Student: The target is an HPt domain-containing protein from Colwelliaceae, or possibly one domain of it: MALTQHHHIDLTLINGYLEALDIVVIQQMLDLYIQQSELNLTAINSAVVNADQKTWQEQCHKMKGSAASAGLSQVHQKLILLEKSTEDSEIKAQHLHELRLLNQQAVAAFQQWLKEQ

The starting design is this nanobody: QVQLQESGGGLVQPGGSLRLSCAASGFDISLTRNSWVRQAPGEGREWVSSIRGRKDKTYYDDSVKGRFTIARDNVKNTLYLLMDSLKSDDTAVYYCTTPIFNFDQFGLIEVWGQGTQVTVSS

The predicted pose of the binder on its target:
Amino acid sequence: MALTQHHHIDLTLINGYLEALDIVVIQQMLDLYIQQSELNLTAINSAVVNADQKTWQEQCHKMKGSAASAGLSQVHQKLILLEKSTEDSEIKAQHLHELRLLNQQAVAAFQQWLKEQ
Amino acid sequence: QVQLQESGGGLVQPGGSLRLSCAASGFDISLTRNSWVRQAPGEGREWVSSIRGRKDKTYYDDSVKGRFTIARDNVKNTLYLLMDSLKSDDTAVYYCTTPIFNFDQFGLIEVWGQGTQVTVSS
Repeated sequence: MALTQHHHIDLTLINGYLEALDIVVIQQMLDLYIQQSELNLTAINSAVVNADQKTWQEQCHKMKGSAASAGLSQVHQKLILLEKSTEDSEIKAQHLHELRLLNQQAVAAFQQWLKEQ
Repeated sequence: QVQLQESGGGLVQPGGSLRLSCAASGFDISLTRNSWVRQAPGEGREWVSSIRGRKDKTYYDDSVKGRFTIARDNVKNTLYLLMDSLKSDDTAVYYCTTPIFNFDQFGLIEVWGQGTQVTVSS
């Protein structure tokens, strides 16, 4: 779990947040990320179903920014790769499945880091 | 609306004292690090003092240690800088500043007041 935290989260960024902000604010930030990422993932799913490249790129871009700011390094990196993909819907659906799992892992790692503080 | 507003500056003689206030609105100062920064004419901004954490841990630049005291009143949501034994070198505009998490832009931003002038006459 601790090694997974280092892979999933940018500890330099997040420790910088803790230096500036109370842990309550950092929890609020994570709660907002979780909520917003679910909206992004839902819209990305609709974009895959409808073959809507514009919505795919827009929502991947928005989620990429949020993931970077929340320090979710692997999620951020995955979305860099996915944002401008023009692969067919079946391949994009597979990427979305992987993205959801990666996002769940990253959030869990962040939540574990919060508990250790 | 997130705001910081300084007050309490003025003209004092060397060796004098001033108390600066920084009233915060739109966020809770006890949940972030709060700092005083000063800028003398023709110079860059210089960090003076910070207060952070639930135990109100304080930090000071070496040039002001023992003369300045940072404090905050969490009920009034106000940051203070008590300045004693003032010197001409303390002449500057004093700003309070605090990082907050901007939930709309999803990131840290630094909030600044407009500043209050402190002039130590020579």

How does it sit on the target?

Tutor: All the structures and outcomes here are computed predictions, untested by experiment. The nanobody covers a mostly helical patch. Its CDR1 residues L31 and R33 make backbone hydrogen bonds to target D22 and A20, while its R33 and R54 form salt bridges with target E19 and D22. From CDR3, F101, F103, F106 and L108 lie against a hydrophobic surface that includes target Y17, L21, M29 and L32.

Student: What do the substitutions T32Y, R33V and F101W do?

Tutor: This mutant is superior by the score and becomes the best design so far. Y32 rests on target L21 and V25, where threonine made little contact, and W101 adds target S69. V33 loses the salt bridge but keeps the backbone bond to target A20. The extra aromatic packing may outweigh that loss.

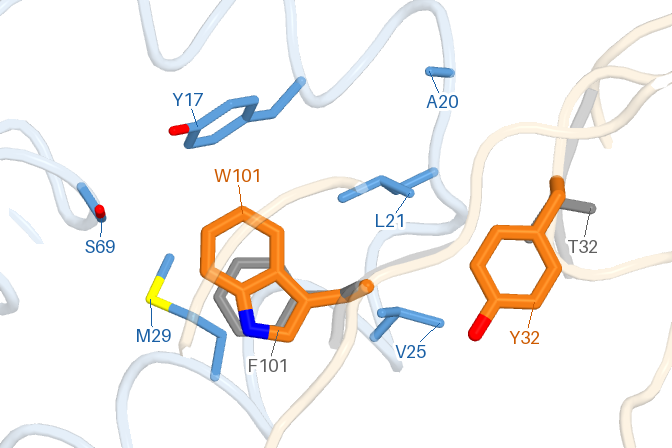
F101W and T32Y near target Y17, L21, V25 and M29, with old side chains gray, new ones orange and target residues blue. These views use one predicted model apiece and draw its polar contacts as dashes; a bond that most other predictions lack is treated as absent in the text.

Student: What if we add R54D, P99I and F103I?

Tutor: A much weaker binder is expected, with no reliable pose. D54 would put a negative charge near target D22, the arginine's former partner, though the other substitutions may also hurt.

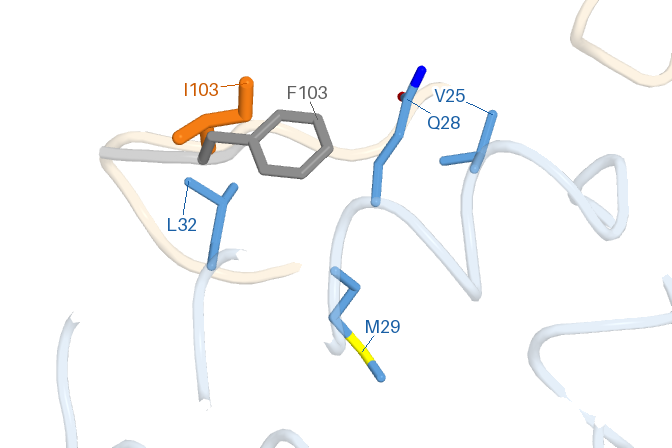
F103I beside target Q28, M29 and L32.

Student: And L31V with F106M?

Tutor: That is far inferior by the score, and its placement is uncertain. F106 spans target M29, L32, Y33, S66, S69 and A70, which a flexible methionine may cover poorly. The shorter V31 could also lose packing.

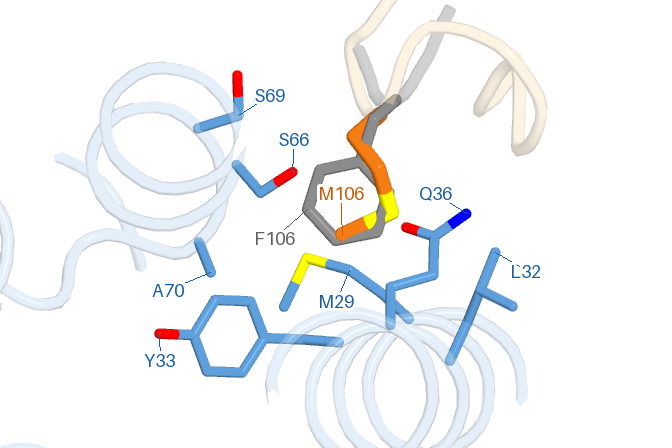
F106M among target M29, L32, Y33 and S69.

Student: How about R54N, P99F and L108V?

Tutor: Predicted binding is much weaker, and no dependable pose emerges. Possible causes are losing the salt bridge to target D22, crowding target A20, and withdrawing from target Y17 and L21.

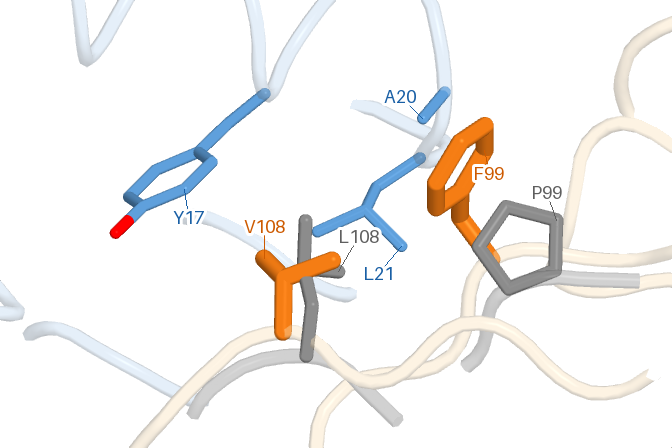
P99F and L108V near target Y17, A20 and L21.

Student: What about R54H with W101F?

Tutor: By the score it is far inferior, with no clear placement. F101 merely restores the starting residue, so suspicion falls on the mostly neutral histidine, a poor salt bridge partner for target D22.

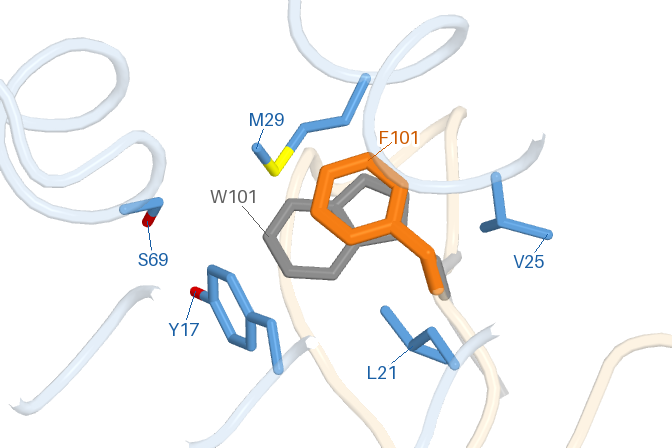
W101F beside target Y17, L21, M29 and S69.

Student: And L31Y with Y32L?

Tutor: Expect a much weaker binder. Both replaced side chains lean on target V25, so reshaping them may spoil the fit, but the pose is too uncertain to tell.

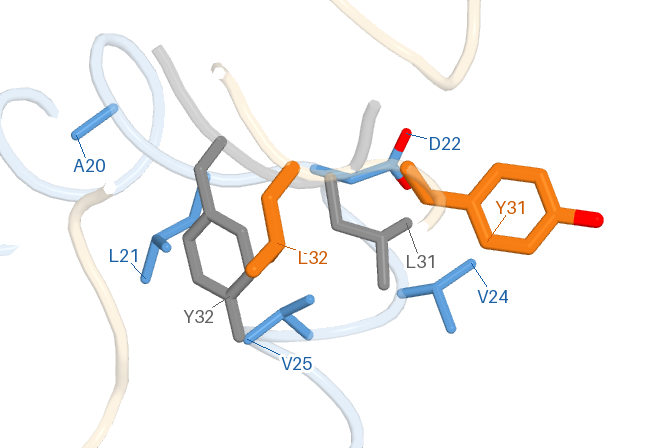
L31Y and Y32L near target L21, D22, V24 and V25.

Student: What happens with G53F and P99K?

Tutor: This mutant is expected to be a stronger binder, and both substitutions carry forward. Glycine had no lasting contact, whereas F53 covers target A20, L21 and D22. K99 only grazes target A20 and L21. Elsewhere, binder R54 and F103 gain packing while R52 loses some. The new ring is a plausible cause, though it is not tested alone.

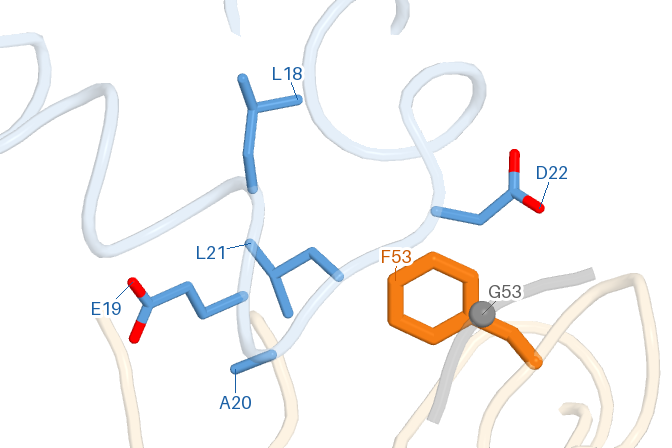
G53F beside target A20, L21 and D22.

Student: How do W101Y and F106V fare?

Tutor: The pair is far inferior by the score. Y101 loses tryptophan's contacts with target V25 and S69, and V106 trades phenylalanine's broad footprint for a brush with target S69. The smaller side chains probably leave hydrophobic surface uncovered.

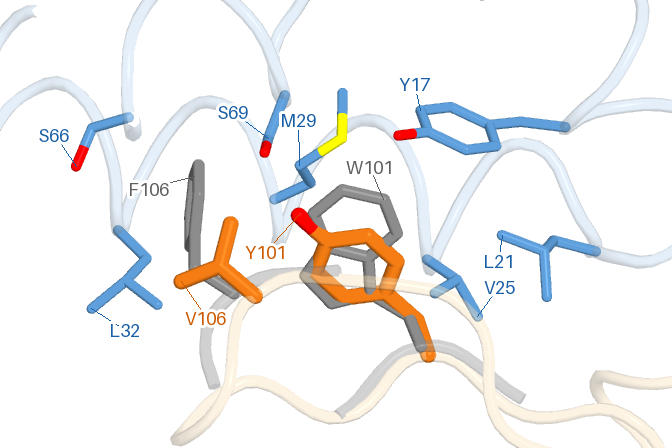
W101Y and F106V near target Y17, M29, L32 and S69.

Student: And Y32T with G107E?

Tutor: It is superior by the score, making it the best design so far. T32 gives up tyrosine's packing on target L21 and V25, E107 hardly reaches target S69, and binder K99 settles against target A20. These contacts do not clearly explain the gain.

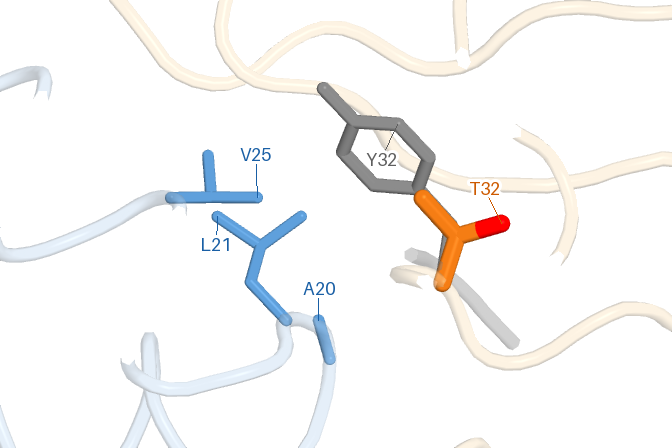
Y32T beside target A20, L21 and V25.

Student: What do L31R and L108R do?

Tutor: They give a much weaker predicted binder. R31 gains a salt bridge to target D22 but shifts its packing from target V25 to V24. R108 adds a hydrogen bond to the backbone of target G16 while still lying on Y17 and L21. Burying charge there may cost more than the new bonds repay.

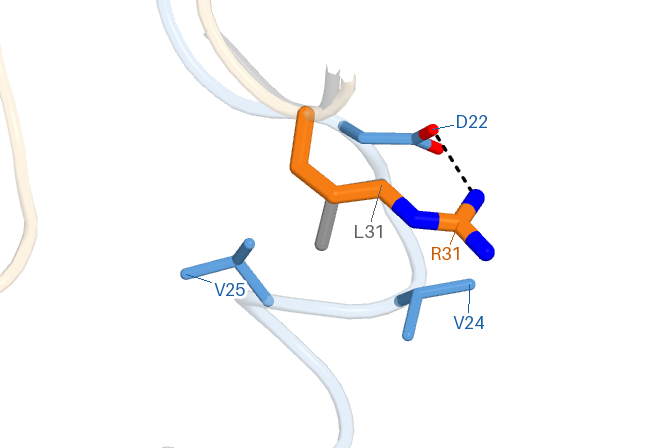
L31R near target D22, V24 and V25.

Student: Suppose we make R54W, W101H and F106M.

Tutor: The result is far inferior by the score and cannot be placed reliably. It removes the salt bridge to target D22 and alters two aromatics on target M29, so the blame cannot be assigned.

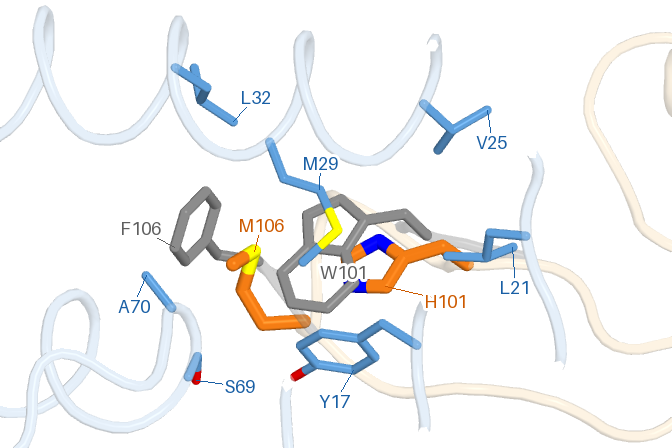
F106M and W101H among target Y17, M29, L32 and S69.

Student: What about T32V, V33R and D104A?

Tutor: The score is about level. V32, like threonine, only skims the target. R33 adds a hydrogen bond to the backbone of target E19, without recovering the starting salt bridge. Binder position 104 makes no steady contact either way.

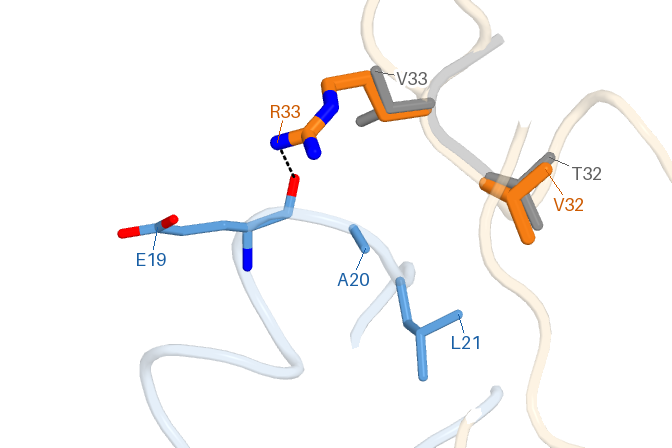
V33R and T32V near target E19, A20 and L21.

Student: And just T32V and V33R?

Tutor: Expected binding is again about unchanged, with the same contacts, so D104A seems to matter little. The backbone bond to target A20 persists with either V33 or R33, which may explain the tolerance. Neither mutant is kept.

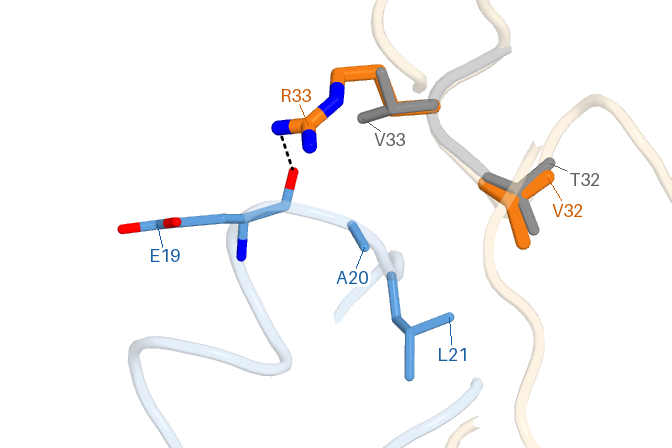
T32V and V33R beside target E19, A20 and L21.

Student: How does F53L with L108H do?

Tutor: It is far inferior by the score, with an unresolved pose. Leucine may cover target A20, L21 and D22 less well than a flat ring, and polar histidine may suit target Y17 and L21 poorly.

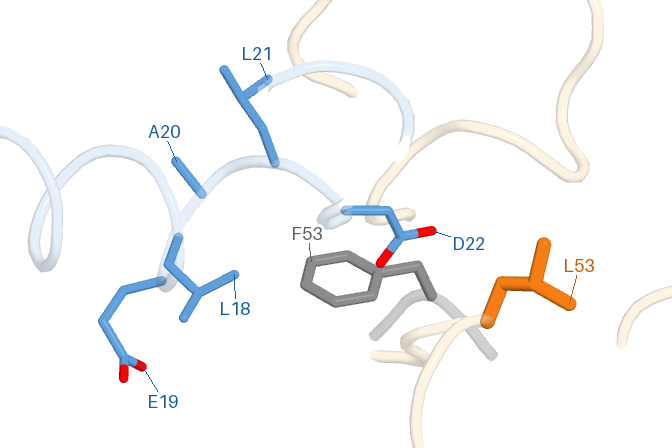
F53L near target A20, L21 and D22.

Student: And R54Y with L108H?

Tutor: Much weaker binding is predicted, again without a trustworthy pose. Tyrosine cannot form a salt bridge with target D22, but L108H is shared with the previous mutant and could account for both results.

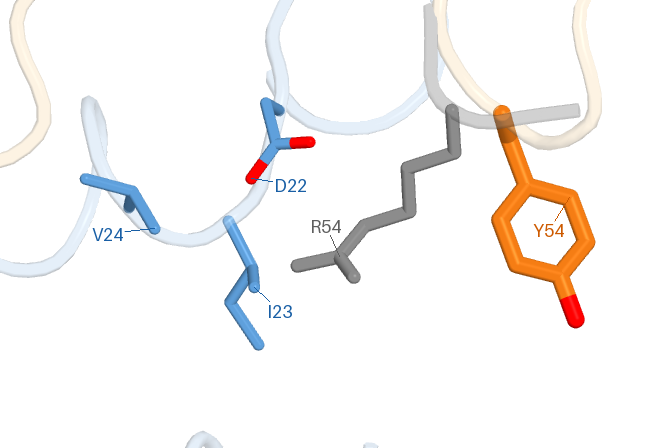
R54Y, laid onto the earlier design's pose, near target D22, I23 and V24.

Student: What comes of R52K and W101R?

Tutor: By the score, a far inferior design. K52, like the arginine before it, scarcely meets the target. R101 leaves target Y17 and S69 and hydrogen-bonds to Q28. Binder F106 gains contacts, but F103 loses target Q28, M29 and L32, suggesting that the charge disrupts CDR3 packing.

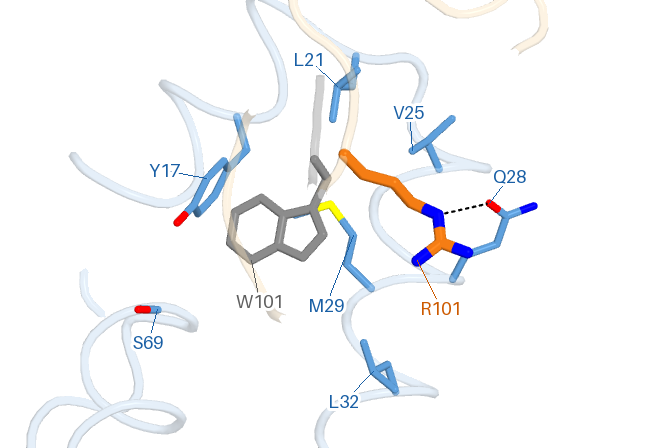
W101R among target Y17, V25, Q28 and M29.

Student: And L31F with F106E?

Tutor: This is expected to be a much weaker binder. F31 keeps leucine's contacts and adds target V24. E106 hydrogen-bonds to target S66 and S69 but abandons M29, L32, Y33 and A70, making lost hydrophobic packing the likelier cause.

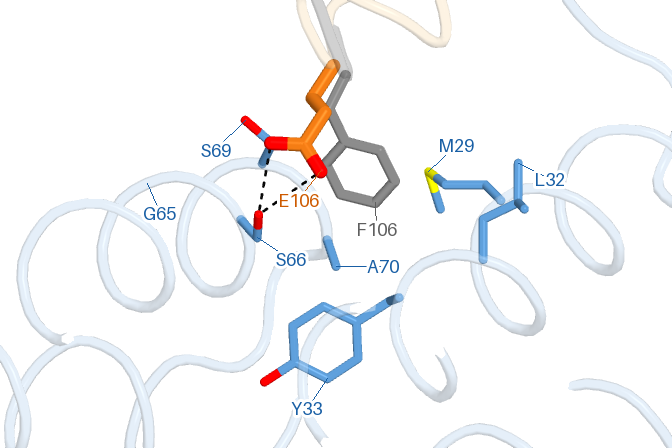
F106E near target M29, L32, Y33, S66 and S69.

Student: Which design is best overall?

Tutor: The one carrying R33V, G53F, P99K, F101W and G107E. It is far superior to the start by the score, and its interface is confidently predicted. Its sequence is: QVQLQESGGGLVQPGGSLRLSCAASGFDISLTVNSWVRQAPGEGREWVSSIRFRKDKTYYDDSVKGRFTIARDNVKNTLYLLMDSLKSDDTAVYYCTTKIWNFDQFELIEVWGQGTQVTVSS

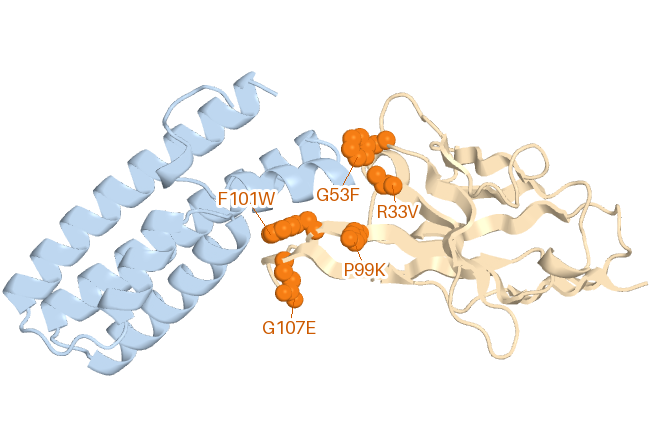
The final complex, with the target pale blue, the binder pale orange and side chains that differ from the start as orange spheres.

Student: So what does this target want from a binder?

Tutor: The predictions favor large hydrophobic side chains in CDR3, with W101, F103, F106 and L108 covering target Y17, L21, M29, L32 and their neighbors. Around target A20 to D22, they favor backbone hydrogen bonds from binder L31 and V33, an aromatic ring at 53, and arginine at 54 for the salt bridge. Binder positions 32, 33 and 104 allow some variation.

They disfavor mutants that put smaller or charged side chains into the hydrophobic CDR3 cluster, or that replace L31 or R54, even when new polar bonds form. Because the substitutions come in groups, these preferences for individual positions remain inferences.